Shaping a minibinder against a MarR family regulator

The starting design is a 65-residue, three-helix minibinder that sits on an arginine-rich face of a DNA-binding MarR family transcriptional regulator from Rhodospirillales. All structures here are computed, and every verdict on binding is a prediction from a model, not a measurement.

Target: MTTQDPIPPDAPHPRCDACATGQPAPTAPDPPSGAAGTTDGEDAGAARVLRLETFLPYRLSVLANTISHAVALAYRDRFGLGVAEWRVMATLGERSAAPPSPAETPPCANTVAARTAMDKVQVSRAIARMITAGLVSRAPDPHDRRRAILSLTPEGRAIYERIVPAALDYEQRLMALLTDSERACLSRLIDKLMTNARSVEGATPADLTPPR

Starting design: SDELFERLIREAPGENFDEEIFKMMARDQLAEEDSGDLSDEEFEEKVEEYGEKYYKRYKEYWRRR

The binder's first helix and the following loop lie against the target's Asp119, Val121, Arg125 and Arg129. Its second helix runs past Ala128, Arg138 and Lys120, while the next loop and third helix gather around Arg146. Throughout, contact residues numbered above 100 belong to the target and substitutions belong to the binder. Each variant is made from the current lead, initially the starting design.

Q: In the first helix, Arg7 forms a salt bridge with Asp119 and rests on Val121, while loop residue Glu15 pairs with Arg125 and Arg129. Does Arg7Glu/Glu15Leu leave predicted binding unchanged?

A: No, it goes down, and the starting design stays. Glu7 still touches Val121 and Leu15 lies against Arg129, but the salt bridges at both positions are gone. Placing an acid near Asp119 may hurt, though the two substitutions cannot be judged separately.

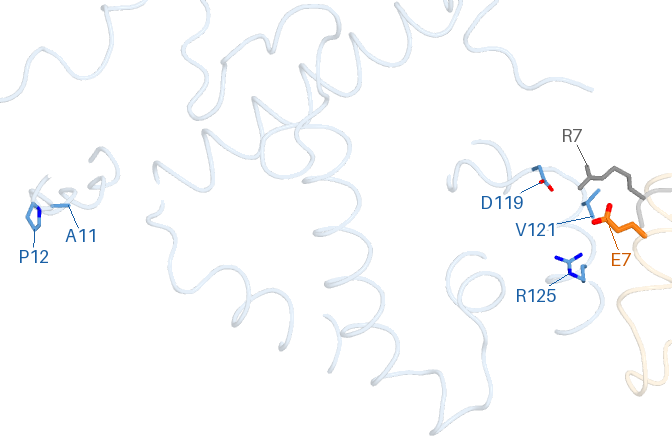
Arg7Glu near the target's Asp119, Val121 and Arg125, with the old side chain gray, the new one orange and target residues blue. Dashes in these pictures mark polar contacts in a single prediction; the discussion ignores those that don't recur across predictions.

Q: Glu32, in the second helix, makes a salt bridge with Lys120. If Glu32Ala were the only difference from the current lead, would modelled binding remain the same?

A: Yes, about the same, and the substitution is not kept. Ala32 merely grazes Asn110, and the binder's Met25 settles against Ser124. The salt bridge seems dispensable, perhaps because pairing charges barely repays the cost of separating them from water.

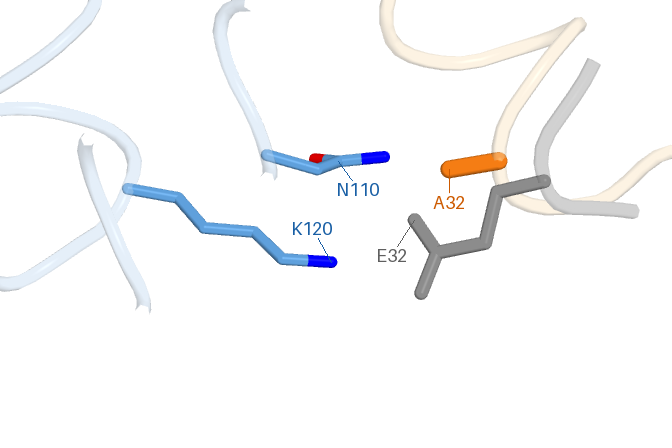
Glu32Ala with the target's Asn110 and Lys120.

Q: Met25, also in the second helix, only brushes Ser124. Is the Met25Ile variant predicted to bind more tightly than the current lead?

A: Yes, more tightly, and it becomes the lead. Ile25 sits against Ser124, and neighboring Met24 gains contact with Ile131. A stiffer, branched side chain probably fits this spot more snugly than flexible methionine.

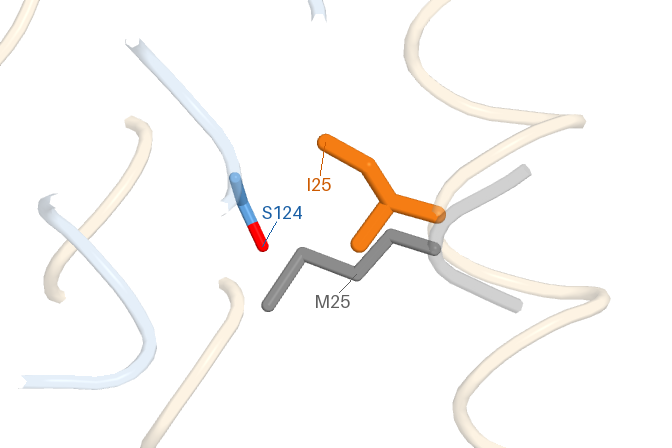
Met25Ile beside the target's Ser124.

Q: In the first loop, Glu15 pairs with Arg125 and Arg129, and Phe17 lies on Arg125 and Ala128. Which better describes Glu15Lys/Phe17Asn in the model: a stronger binder than the current lead, or a weaker one?

A: A much weaker one, so it is dropped. No reliable bound arrangement emerges. Lysine would bring positive charge toward the arginines and asparagine would remove a broad nonpolar surface; either or both could be responsible.

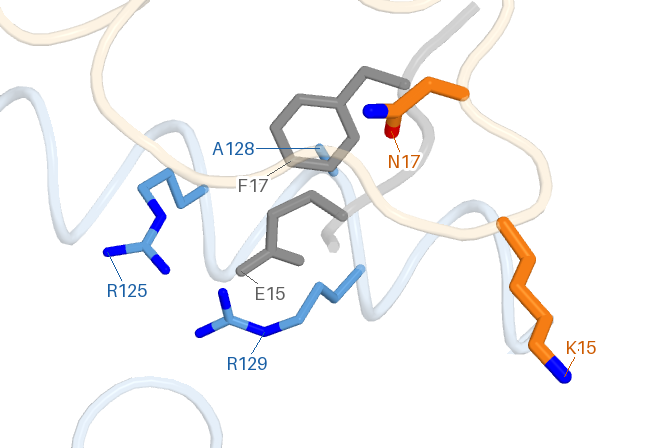
Glu15Lys/Phe17Asn laid onto the earlier design's pose, with the target's Arg125, Ala128 and Arg129.

Q: Ala12, in the same loop, makes only glancing contact with Arg125. Does Ala12Ser leave computed binding unchanged?

A: No, it goes up, and Ser12 joins Ile25 in the lead. Serine touches Arg125 just as lightly, so the contacts do not explain the gain. Its hydroxyl might help the loop hold its shape.

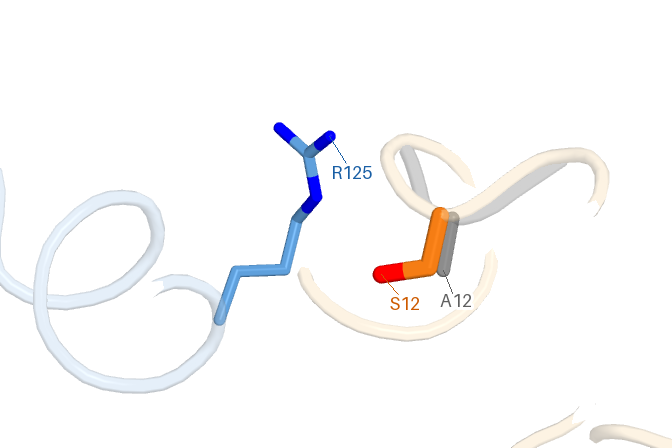
Ala12Ser near the target's Arg125.

Q: Phe43, in the third helix, rests against Arg146. If Phe43Asp were the only difference from the current lead, would predicted binding remain the same?

A: No, it would fall sharply, and Phe43 stays. The model cannot place this variant with confidence. Although aspartate complements arginine's charge, it is short and probably cannot replace the broad surface that the ring offers.

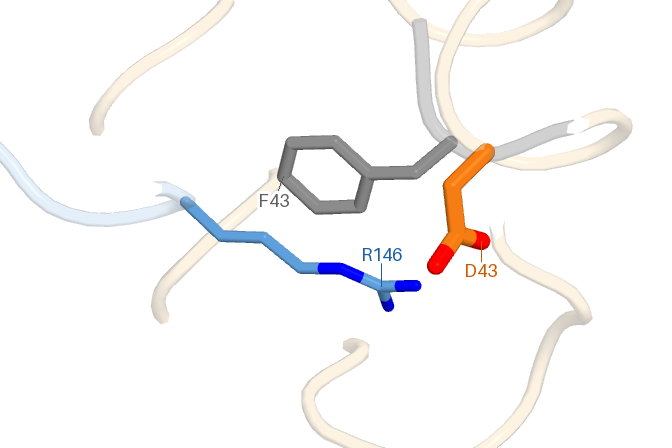
Phe43Asp laid onto the earlier design's pose, beside the target's Arg146.

Q: In the current lead, Glu32 hydrogen-bonds to Asn110 as well as pairing with Lys120. Is the Glu32Lys variant expected to bind more tightly?

A: No, less tightly, and it is set aside. Lys32 puts a positive charge close to Lys120, and new contacts from Ser12 to Arg125 and Met24 to Ile127 do not compensate. Since alanine was tolerated, repulsion is a likelier cause than the missing salt bridge.

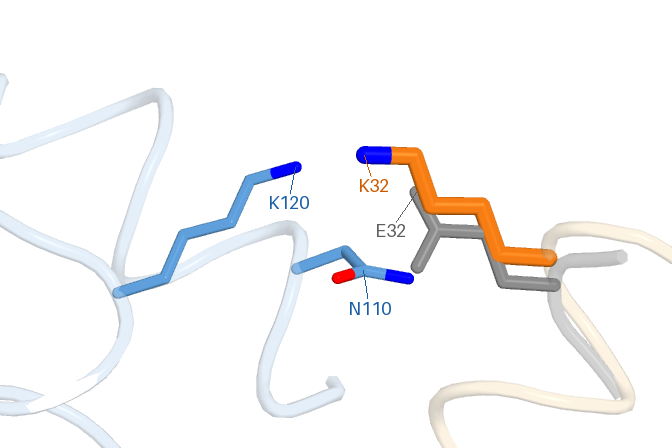
Glu32Lys with the target's Asn110 and Lys120.

Q: Asp28, in the second helix, forms a salt bridge with Arg138, on a target strand. Is Asp28Leu predicted to be a stronger binder than the current lead, or a weaker one?

A: A far weaker one, with no dependable docking, so Asp28 remains. Leucine would leave Arg138 without this charged partner and might also crowd the site. Salt bridges on this surface appear to differ greatly in importance.

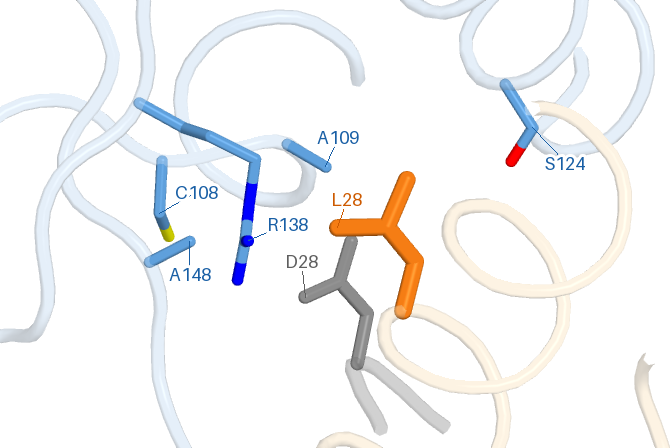
Asp28Leu among the target's Ala109, Ser124, Arg138 and Ala148.

Q: The ring of Phe43 lies against Arg146. Does Phe43Leu leave modelled binding unchanged?

A: No, it goes down steeply, and the lead stands. The binder's placement becomes uncertain. Being hydrophobic is apparently not enough: leucine lacks the reach and the flat face with which phenylalanine can meet an arginine.

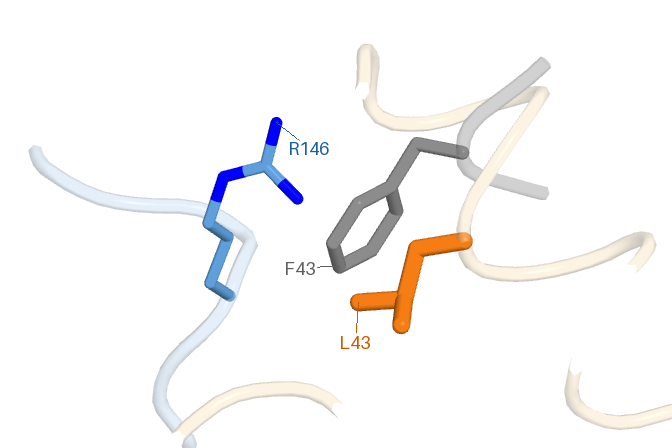
Phe43Leu beside the target's Arg146.

Q: Glu32 reaches both Asn110 and Lys120. If Glu32Asn were the only difference from the current lead, would computed binding remain the same?

A: Yes, roughly, and it is not carried forward. Asn32 hydrogen-bonds to Asn110 and Arg147. Nearby, the binder's Ser35 gains hydrogen bonds with Arg146 while Asp34 loses its salt bridge there. These polar exchanges seem to balance out.

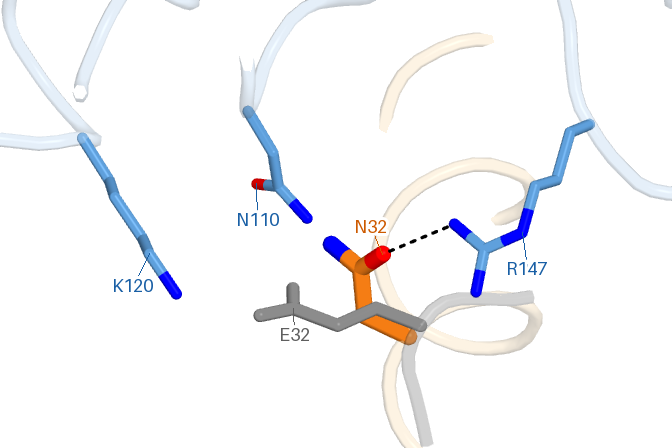
Glu32Asn with the target's Asn110, Lys120 and Arg147.

Q: Loop residue Ser12 just skims Arg125. Is the Ser12His variant predicted to bind more tightly than the current lead?

A: No, far less tightly, and Ser12 is retained. Histidine also only skims Arg125, so the contacts offer no explanation. The loop may have trouble accommodating a bulky ring.

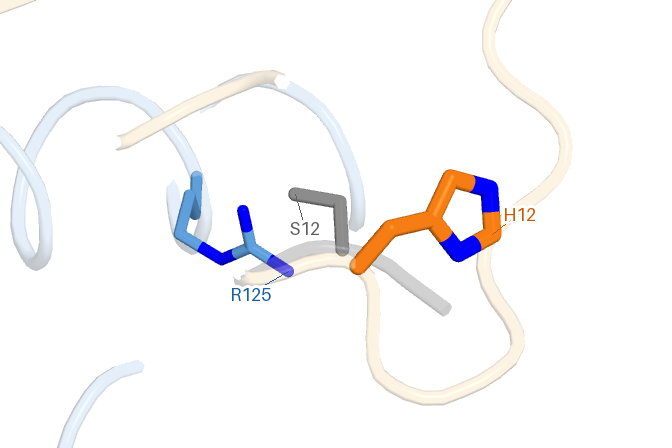
Ser12His near the target's Arg125, with the old binder laid onto the new pose.

Q: Glu32 engages Asn110 and Lys120, and Phe43 leans on Arg146. Which better describes Glu32Asn/Phe43Gln in the model: stronger binding than the current lead, or weaker?

A: Much weaker, without a trustworthy pose, and it is discarded. Glu32Asn alone made little difference, which points to Phe43Gln. A flexible amide is probably a poor stand-in for the ring.

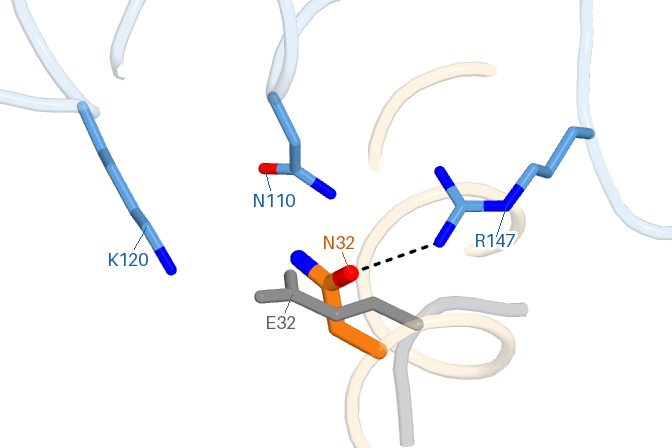
Glu32Asn, one of this variant's substitutions, with the target's Asn110, Lys120 and Arg147.

Q: In the current lead, Glu15 lies along Arg129 and pairs with its charge, while Phe43 meets Arg146. Does Glu15Ser/Phe43Arg leave predicted binding unchanged?

A: No, it goes down, so neither substitution is kept. Ser15 hydrogen-bonds to Arg129, and Arg43 lies against Arg146 despite their like charges. Contacts from Leu8 to Val121 and Phe17 to Arg125 disappear, as does the backbone hydrogen bond between Leu38 and Arg146. Arginine's long, flat-ended side chain may partly mimic the ring, but the loss cannot be apportioned between the two positions.

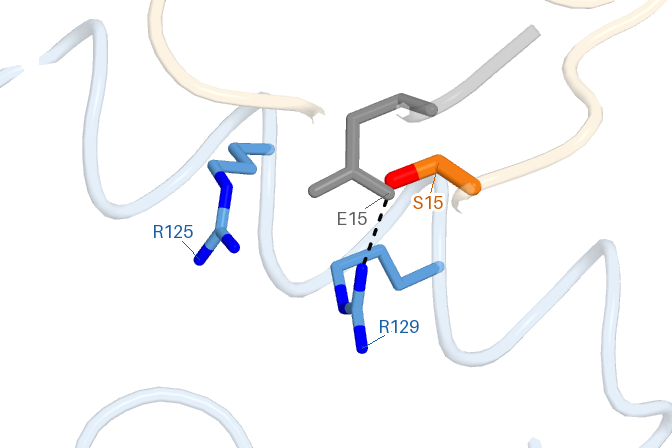
Glu15Ser with the target's Arg125 and Arg129.

Q: Ser12 sits at the fringe of Arg125, and Phe43 against Arg146. If Ser12Lys/Phe43Tyr were the only difference from the current lead, would expected binding remain the same?

A: No, it would decrease greatly, and the lead is unchanged. The model finds no convincing placement. Lysine adds bulk and positive charge near Arg125, while tyrosine adds a hydroxyl that may not fit. Neither is tried alone, so tyrosine itself is not ruled out.

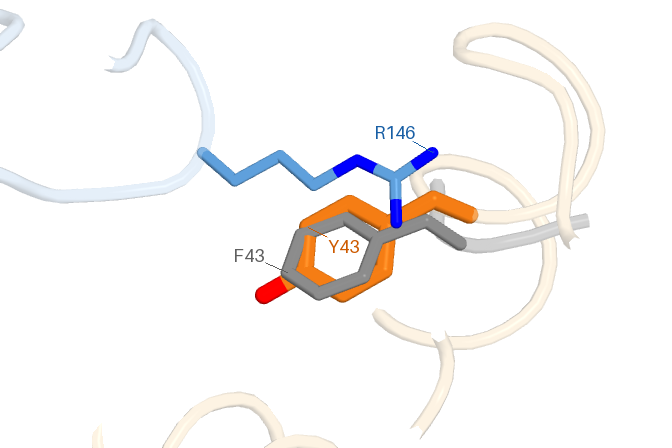
Phe43Tyr laid onto the earlier design's pose, beside the target's Arg146.

Q: Leu8, in the first helix, covers Val121 and Arg125; Met24, in the second, touches Ala128, Ile131 and Arg138. Is the Leu8Asp/Met24Asp variant predicted to bind more tightly than the current lead?

A: No, much less tightly, and it is dropped. The binder shifts to a different pose, with Asp24 forming a salt bridge to Arg138 and Asp8 only grazing Asp119 and Lys120. Even on a positively charged surface, acids seem unable to replace this nonpolar packing, though their separate effects are unknown.

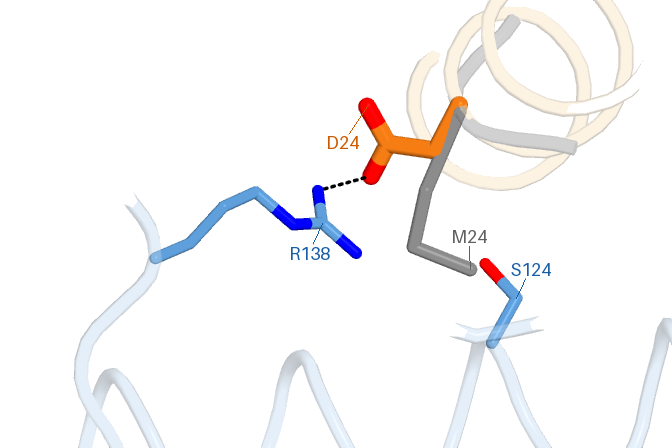
Met24Asp with the target's Ser124 and Arg138, the old binder laid onto the new pose.

Q: Leu4, early in the first helix, rests on Lys120. Is Leu4Ile modelled as a stronger binder than the current lead, or a weaker one?

A: Neither; it is about equivalent and is not adopted. Ile4 lightly touches Lys120 and Val121, while Met24 picks up Ile127. Rearranging a side chain of the same size seems to add little here.

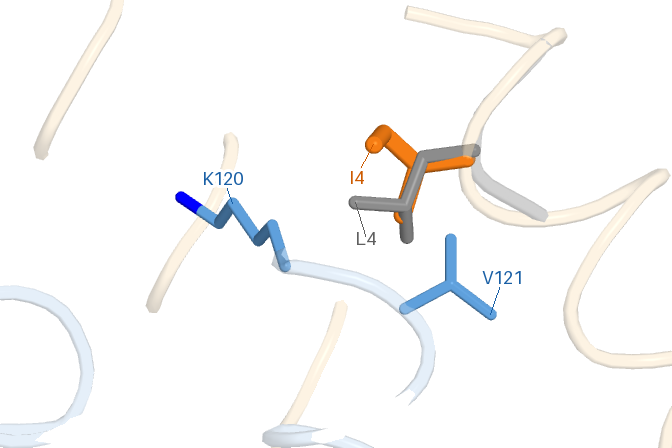
Leu4Ile near the target's Lys120 and Val121, with the old binder laid onto the new pose.

Q: Leu4 contacts Lys120, whereas Tyr55, in the third helix, has no consistent contact with the target. Does Leu4Phe/Tyr55Phe leave predicted binding unchanged?

A: No, it goes up, and both substitutions enter the lead. Phe4 spans Lys120 and Val121, while Phe55 still makes no lasting target contact. Met24 gains a backbone hydrogen bond with Arg138, and Asp34 now packs against Arg146. The larger ring at position 4 is a plausible contributor, but Phe55 could also help through the binder's own fold.

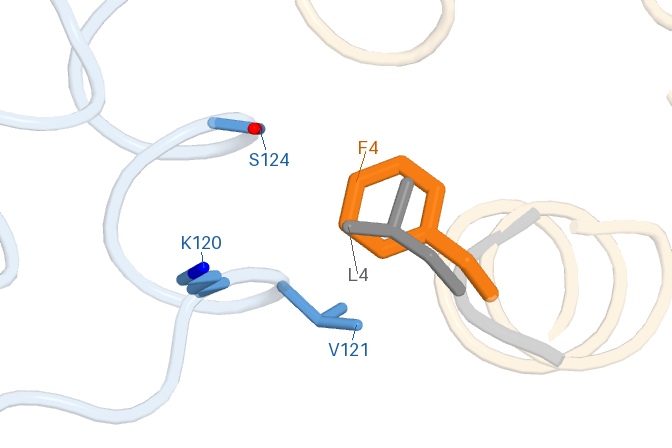
Leu4Phe with the target's Lys120, Val121 and Ser124.

Q: Glu15 now forms salt bridges with Arg125 and Arg129 and lies along the latter. If Glu15Tyr were the only difference from the current lead, would computed binding remain the same?

A: Yes, about the same, and Glu15 stays. Tyr15 lies against both arginines, and the binder's Glu11 takes up a salt bridge with Arg125. Aromatic packing and this new pairing may together offset the lost charge.

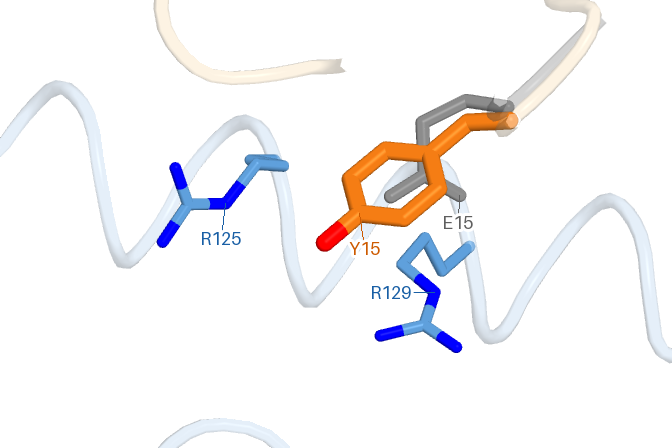
Glu15Tyr with the target's Arg125 and Arg129.

The best design overall carries Leu4Phe/Ala12Ser/Met25Ile/Tyr55Phe. It is predicted to bind far better than the starting design, with a confidently modelled interface.

Final design: SDEFFERLIRESPGENFDEEIFKMIARDQLAEEDSGDLSDEEFEEKVEEYGEKYFKRYKEYWRRR

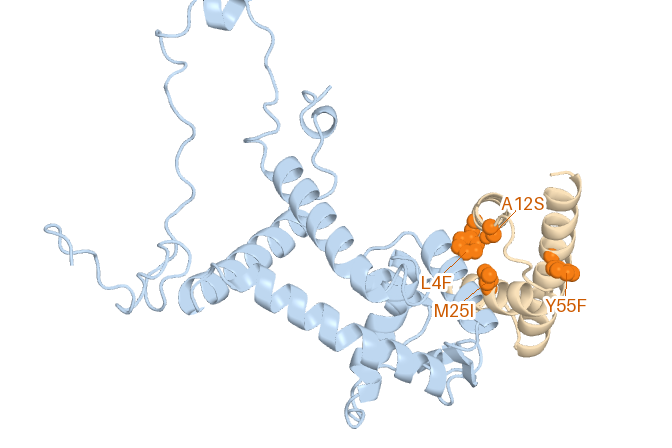
The whole final complex, with the target pale blue, the binder pale orange and side chains that differ from the start as orange spheres.

What this target wants, according to the predictions, is nonpolar packing combined with well-placed charges. They favor phenylalanine at binder position 43 against the target's Arg146, flanked by Asp34 and Asp40, and aspartate at 28 facing Arg138. The best design also lays Phe4 and Leu8 over Val121, Phe17 over Arg125 and Ala128, and Met24 against Ile131, with Arg7 pairing with Asp119, though the evidence for these comes mainly from paired substitutions. Serine is favored at 12 and isoleucine at 25, although neither is a prominent contact in the final model.

There is more freedom at 15, where glutamate or tyrosine serves, and at 32, which accepts glutamate, alanine or asparagine. The predictions argue against lysine at 32 facing Lys120, bulk at 12, leucine at 28, smaller side chains at 43, and trading the nonpolar pair at 8 and 24 for acids simply because the target is rich in arginine.